Substitutions in a nanobody against a bacterial methylated-DNA--[protein]-cysteine S-methyltransferase

The nanobody covers a surface made of several helices and an adjoining loop on its target, a bacterial methylated-DNA--[protein]-cysteine S-methyltransferase. Nonpolar and charged side chains lie close together there. All structures and changes in binding described here are computational predictions, not experimental observations.

Target sequence: MNFKEKVIKIVKAIPKGKVLSYGQVASLAGFPRGARHVGGVLMTESEKFKLPWHRVINAQGGLSTYRLGFASLQKRKLQKEGLKFNQKEKIKLKEYTWEPSASFLTKIGFSDEEALKELERQNT

Starting nanobody: QVQLQESGGGLVQAGGSLRLSCAASGTTFRFFIMGWYRQAPGKERELVAGIMLRGTALYADSVKSRFTISRDNAKNTVYLQMNSLKPEDTAVYYCAALRLSPDQEEYWGQGTQVTVSS

Modelled complex:
Amino acid sequence: MNFKEKVIKIVKAIPKGKVLSYGQVASLAGFPRGARHVGGVLMTESEKFKLPWHRVINAQGGLSTYRLGFASLQKRKLQKEGLKFNQKEKIKLKEYTWEPSASFLTKIGFSDEEALKELERQNT
Amino acid sequence: QVQLQESGGGLVQAGGSLRLSCAASGTTFRFFIMGWYRQAPGKERELVAGIMLRGTALYADSVKSRFTISRDNAKNTVYLQMNSLKPEDTAVYYCAALRLSPDQEEYWGQGTQVTVSS
């Protein structure tokens, strides 16, 4: 499974009410420095695979299109899913970040040991 | 580098229709999510409609079923068909182009006035 296929699987699986950052998706997909590549995949593949692209945000807990009104659409979608934004238009990542199960991680190509290490890395 | 130009605004009676156009230059249009926004006097800018690369459309609740966004990638143009217009639709309408990324790339048109009289 290549990087694009992993990104699609990961983003598709983000539950309602949860988020990942672009960098977190990239790390789970095996390319930790590939945050911009995640953005590219979302641009080209979200329609085809009906991806919940609104659940992918920046590493500061803010929206990827903060200045544009699409940030207001993304915010409204997340608010409808129960996420709360502070006065700086940010969410608390610790509260809303999805923690994939080890079972899910093995489905996208992690060994059992790699899956546990990845979950620990994300929680620190 | 992307330049956006809106057209098609004007004065219309309530219940009437208008079609806005936004022409893009300076880049390949098909690689951007496109949107229409509006700002009425004394109000905050709000999203009206957005359209993704393959034509999937998103609408504000207030305009759903009355407005239709579309794009013609060959002409680098996005359209907003506005039907059943109401006085509360009176605003300056802006075209915008953006990408999904950890960094934001956004471009705005200068706006076109839509006035709906009762």
């Amino acid at each position: 499974m290549n990087f694009k296929e992993k990104v699609i699987k990961i983003v598709k699986a983000i539950p309602k009410g949860k988020v990942l950052s672009y960098g977190q998706v990239a790390s789970l997909a095996g390319f930790p420095r590939g945050a911009r590549h995640v953005g590219g995949v979302l641009m080209t593949e979200s329609e085809k695979f009906k991806l919940p692209w609104h659940r992918v945000i920046n590493a500061q807990g803010g929206l990827s299109t903060y200045r544009l009104g699409f940030a207001s659409l993304q915010k409204r979608k997340l608010q409808k899913e129960g996420l709360k934004f502070n006065q700086k238009e940010k969410i608390k990542l610790k509260e809303y970040t999805w923690e994939p199960s080890a079972s899910f991680l093995t489905k996208i190509g992690f060994s059992d040991e790699e899956a546990l290490k990845e979950l620990e890395r994300q929680n620190t | 580098q992307v330049q956006l130009q809106e057209s098609g605004g004007g004065l219309v009676q309530a219940g009437g229709s208008l079609r806005l156009s936004c022409a893009a230059s300076g880049t390949t249009f098909r690689f951007f999510i496109m949107g229409w926004y509006r700002q009425a006097p004394g109000k905050e800018r709000e999203l009206v409609a957005g359209i993704m690369l393959r034509g999937t459309a998103l609408y504000a609740d207030s305009v759903k079923s009355r407005f239709t966004i579309s794009r013609d990638n060959a002409k680098n143009t996005v359209y907003l068909q506005m039907n059943s217009l109401k006085p509360e639709d009176t605003a300056v309408y802006y075209c915008a182009a953006l990408r999904l990324s950890p960094d934001q790339e956004e471009y705005w048109g200068q706006g076109t006035q839509v006035t709906v009289s009762s």

Numbering is sequential along each chain and follows no antibody scheme. Residues belong to the nanobody unless assigned to the target. Each candidate is made from, and compared with, the best design so far, called the incumbent.

What does R30K in CDR1 do? Binding is expected to stay about the same, and the starting design remains the incumbent. Neither arginine nor lysine holds a steady contact here, and the substitution preserves the positive charge.

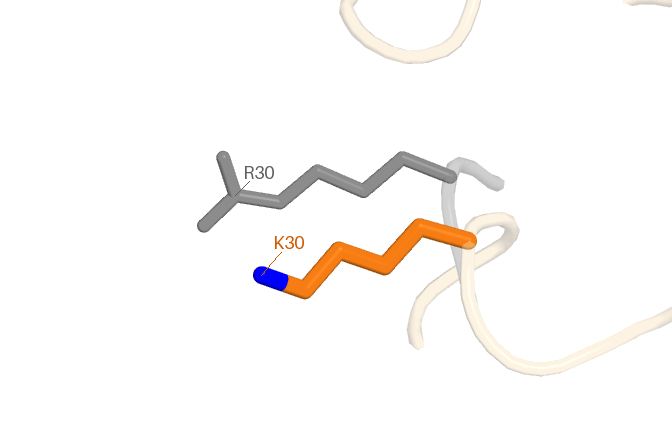
R30K, with the old side chain gray and the new one orange; target residues are blue in close-ups, but none is near enough to appear here. Only one of the repeated predictions is pictured each time, with dashes for its possible hydrogen bonds; a bond that most other predictions lack is treated as absent in the text.

What follows from P102F in CDR3? This candidate is expected to be a far weaker binder and is dropped. Proline rests against target Y22, A35 and R36, whereas the variant cannot be placed reliably on the target. A phenyl ring may be too bulky, or the loop may need proline's rigidity.

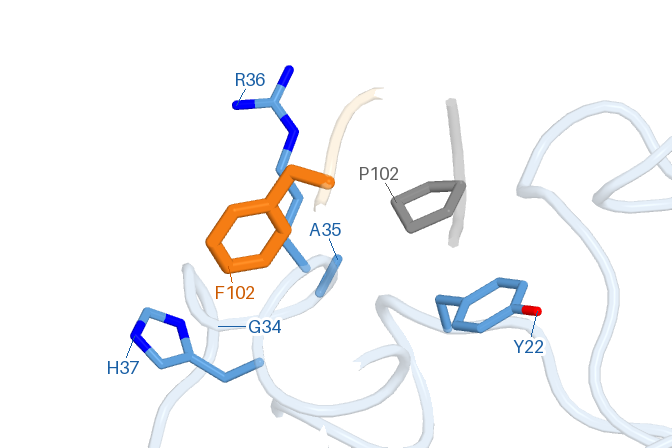
P102F laid onto the earlier design's pose, near target Y22, A35 and R36.

Does E105R, a charge reversal in CDR3, matter? An equally good binder, roughly, is expected, so the incumbent stays. Neither side chain engages the target consistently, and Q104 loses its contact with target Y66 at little apparent cost.

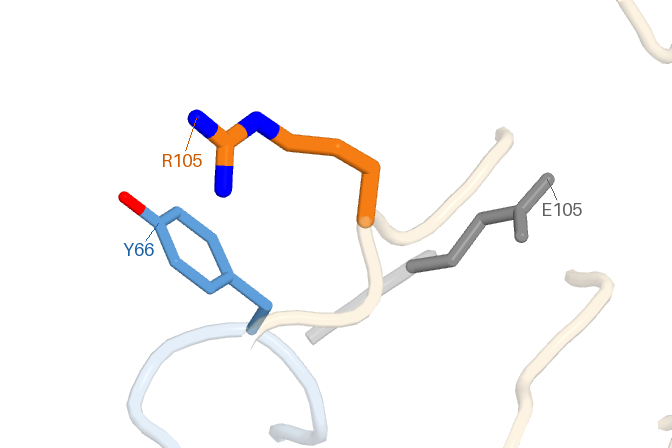
E105R, shown with target Y66.

How does G50S/S101G, in CDR2 and CDR3, fare? It is expected to be a stronger binder and becomes the incumbent. G50 only grazes target F70, while serine reaches far enough to lie against it. Position 101 brushes target Y22, G39 and S64 both before and after. Serine may fill a small gap and glycine may ease the loop's turn, but their contributions cannot be separated.

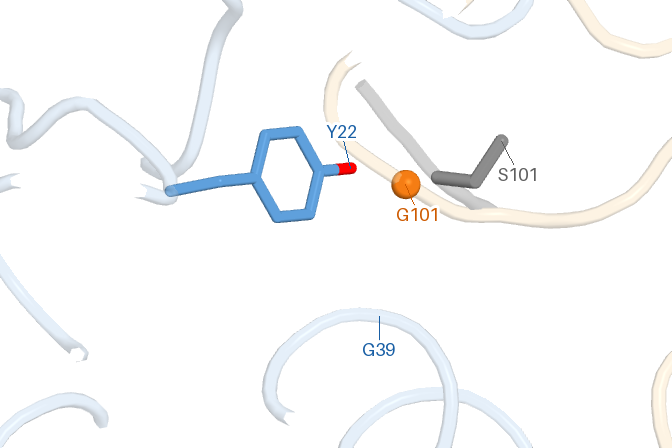
S101G beside target Y22 and G39.

What happens with P102A in CDR3? A much weaker binder is expected, and proline is retained. Alanine only skims target Y22 and A35 and loses proline's contact with target R36. Several contacts elsewhere also disappear. Since a small replacement fails as well as a large one, excess bulk alone seems insufficient to explain this position.

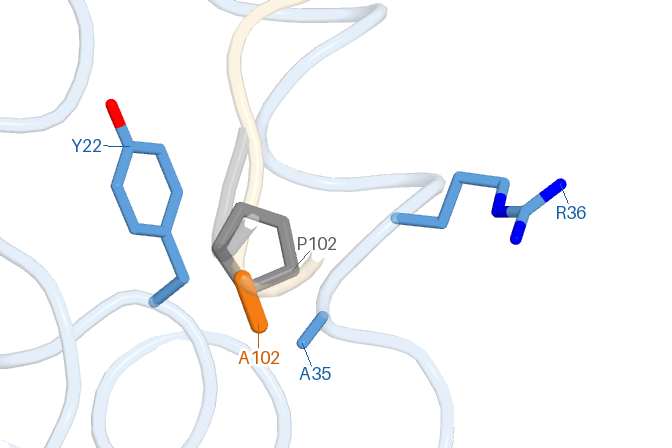
P102A with target Y22, A35 and R36.

What is the effect of M52W in CDR2? Expected binding hardly changes, and methionine stays. Tryptophan keeps the contacts with target E47 and W53 and adds target S46. Meanwhile, R99 and L100 lose touch with target R36 and L42 respectively, so gains and losses may cancel.

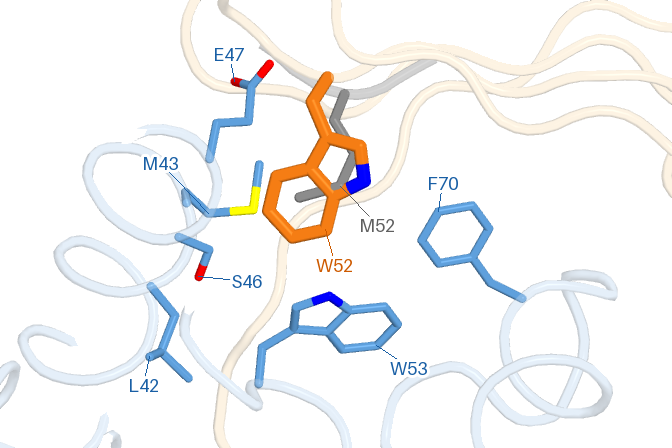
M52W among target M43, S46, E47, W53 and F70.

And the CDR2 pair M52F/T56I? It is expected to be a weaker binder and is set aside. Phenylalanine adds target M43 and F70 to methionine's contacts. Isoleucine keeps the backbone hydrogen bond to target E47 but lacks the hydroxyl that gives threonine a second one. That loss may outweigh the added packing, although neither substitution is tested alone.

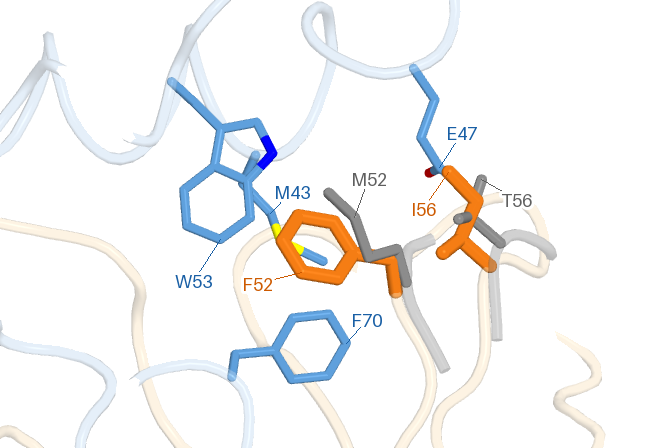
M52F/T56I with target M43, E47, W53 and F70.

Where does L100N in CDR3 lead? The result is expected to be a far weaker binder, leaving the incumbent in place. Leucine nestles against target L42, M43 and W53. Of these, asparagine keeps only M43, while forming hydrogen bonds to target Y22 and the backbone of target G39. Those bonds probably cannot repay the cost of moving an amide from water into a largely nonpolar site.

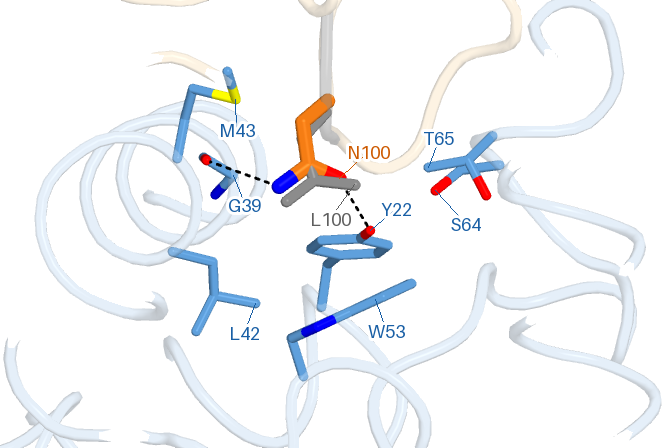
L100N among target Y22, G39, L42, M43 and W53.

What about L100Y at the same position? This candidate is expected to be a stronger binder and takes over as incumbent. Tyrosine preserves leucine's contacts with target L42, M43 and W53 and extends to target Y22 and G39, suggesting that its ring fills the site more completely. Elsewhere, S50 trades its contact with target F70 for a hydrogen bond to the backbone of target L68.

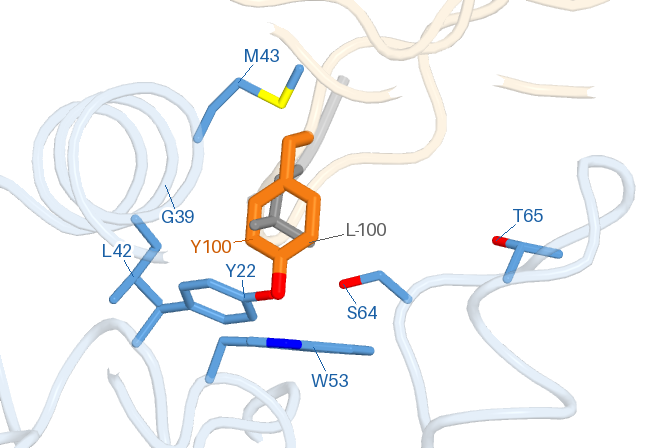
L100Y among target Y22, G39, L42, M43 and W53.

How does the design respond to R54D/R99L, in CDR2 and CDR3? It is expected to become a much weaker binder, so both arginines stay. R54 lies along target E47 and K48, with hydrogen bonds to target E47 and the backbone of target T44. R99 touches target R36 despite their like charges. The variant has no dependable modelled arrangement. Repulsion between aspartate and target E47 is plausible, but either substitution could be responsible.

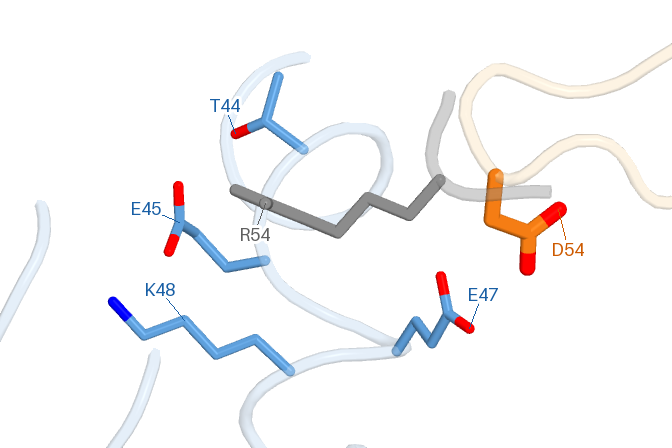
R54D near target T44, E45, E47 and K48.

What comes of P102M in CDR3? A far weaker binder is expected, and the candidate is discarded. Proline's fit against target Y22, A35 and R36 gives way to a complex that cannot be modelled with confidence. With aromatic, small and flexible replacements all faring badly, proline's compact ring and restricted backbone probably matter.

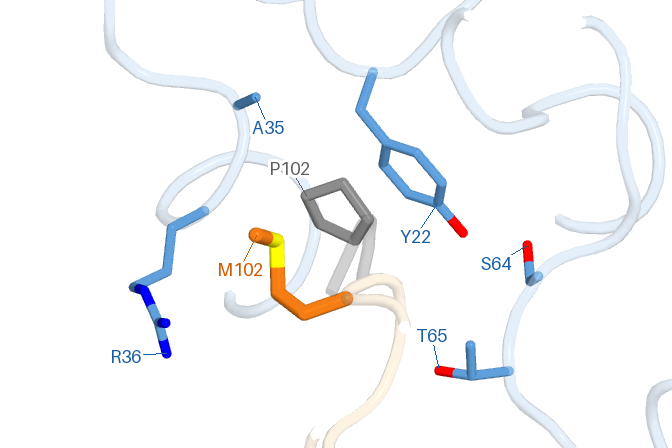
P102M with target Y22, A35, R36, S64 and T65.

Does L53M in CDR2 change anything? It is expected to give a weaker binder, so leucine remains. Methionine keeps the contact with target T44 and adds target M43, but the backbone hydrogen bond to target E47 disappears, as does the bond from E106 to target Y66. The extra nonpolar contact may not offset these rearrangements.

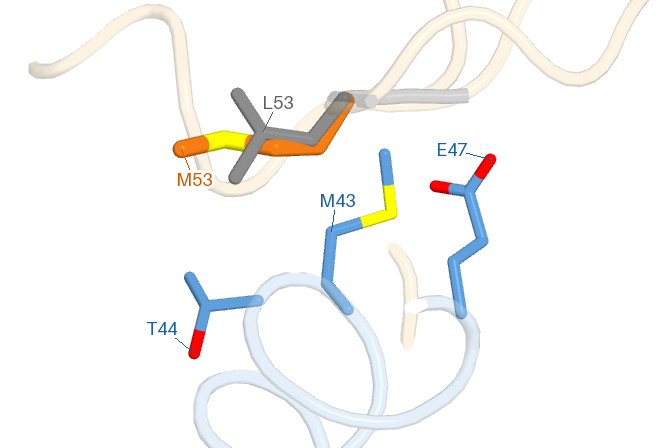
L53M beside target M43, T44 and E47.

What does R54S/Y100E, in CDR2 and CDR3, produce? The pair is expected to make a much weaker binder and is rejected. Serine forms a hydrogen bond to target E47 but gives up arginine's reach to target T44 and K48, while L53 and G55 lose their backbone bonds to target E47. Glutamate bonds to target Y22 but abandons target L42 and W53. Burying a charge there is probably costly, in keeping with L100N, though both substitutions may contribute.

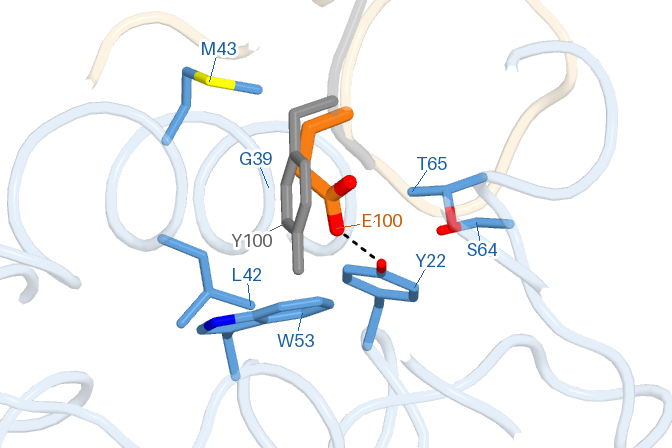
Y100E among target Y22, G39, L42, M43 and W53.

How does L98M in CDR3 compare? A stronger binder is expected, and it becomes the incumbent. Leucine by now makes only glancing contact with target T65, Y66 and L68, whereas methionine settles against target R67 and L68. Its longer, unbranched chain seems to reach this loop better, even though G101 loses a backbone hydrogen bond to target S64.

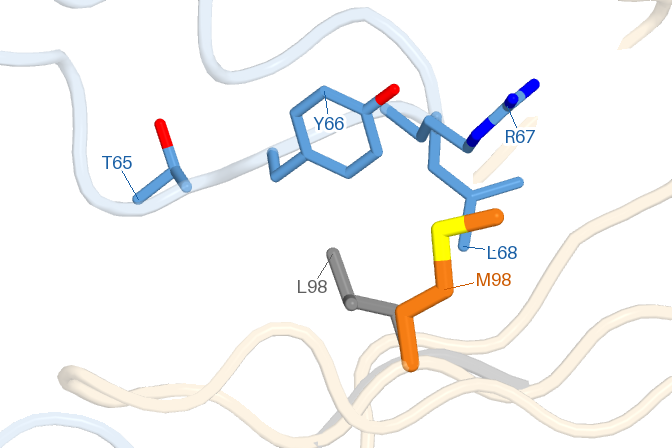
L98M along target T65, Y66, R67 and L68.

Does L58I in CDR2 make a difference? The candidate is expected to be a comparable binder and is not adopted. Both isomers sit against target G69 and F70, so the position of the branch appears to matter little.

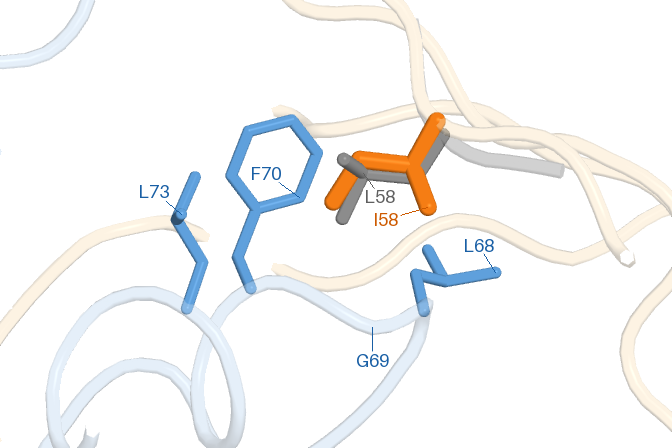
L58I with target L68, G69, F70 and L73.

What results from F31A/S50H, in CDR1 and CDR2? This is expected to be a far weaker binder, and the incumbent stands. F31 covers target G40 and T44, while alanine scarcely reaches target M43. Histidine meets target F70 but loses serine's packing and hydrogen bond at target L68, and the nanobody shifts on the target. Lost aromatic contact, crowding at position 50, or both could explain the result.

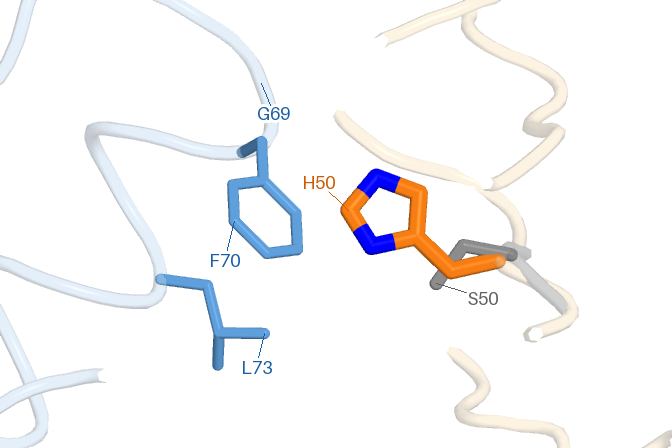
S50H near target G69, F70 and L73, with the old binder laid onto the new pose.

How does R30E/G55T, also in CDR1 and CDR2, turn out? Expected binding is about level, and neither substitution is kept. Position 30 touches target T44 with either charge. Threonine retains glycine's backbone hydrogen bond to target E47 and adds one from its side chain, while L53 loses its own bond to that residue. The changes may roughly balance.

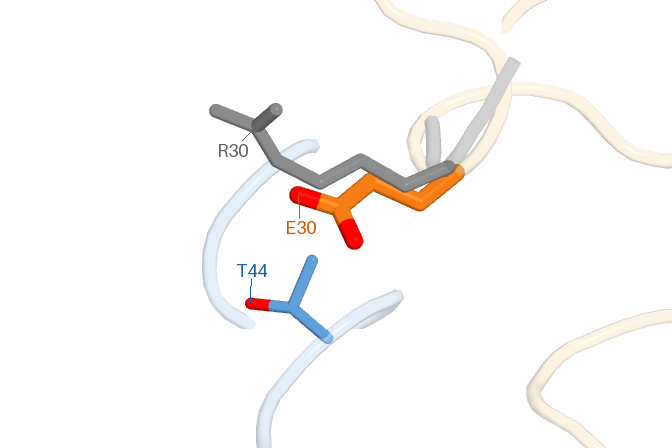
R30E beside target T44.

What does D103N in CDR3 do? It is expected to yield a binder of similar strength, so aspartate stays. The salt bridge to target R36 disappears, and asparagine finds no lasting contact. The contacts do not establish why this costs so little, although E105 also pairs with target R36 in the incumbent.

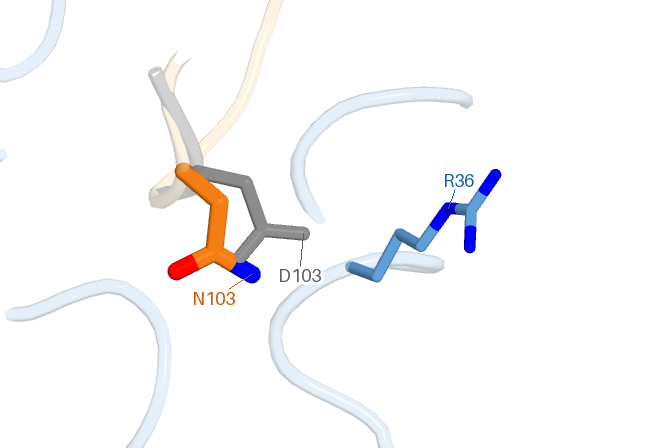
D103N with target R36.

The best design overall carries G50S/L98M/L100Y/S101G. It is expected to be a far stronger binder than the starting nanobody, and its interface is modelled with confidence.

Final nanobody: QVQLQESGGGLVQAGGSLRLSCAASGTTFRFFIMGWYRQAPGKERELVASIMLRGTALYADSVKSRFTISRDNAKNTVYLQMNSLKPEDTAVYYCAAMRYGPDQEEYWGQGTQVTVSS

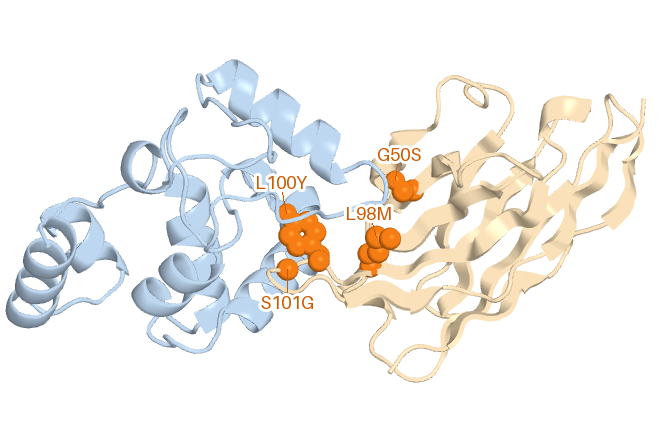
The whole final complex, with the target pale blue, the binder pale orange and the side chains that differ from the start as orange spheres.

Against this target, the predictions favor a closely fitted CDR3. That means aromatic tyrosine at 100 against target Y22, G39, L42, M43 and W53, proline at 102 against target Y22, A35 and R36, and flexible, nonpolar methionine at 98 along target R67 and L68. They also favor small residues at 50 and 101, with serine and glycine supported only as a pair. CDR2 residues 53 to 56 surround target E47 with hydrogen bonds, and L53, R54 and T56 are best retained, as is F31 in CDR1, although the evidence for all but L53 comes from paired substitutions.

The predictions disfavor replacing P102, putting a small polar or acidic side chain at 100, and combinations that remove R54 or put a bulky residue at 50. Positions 30, 55, 58, 103 and 105 tolerate the substitutions tried, as does 52 with tryptophan. An added hydrogen bond or contact is no guarantee of stronger predicted binding: the favored side chains fill the available space while leaving the neighbouring interface largely intact.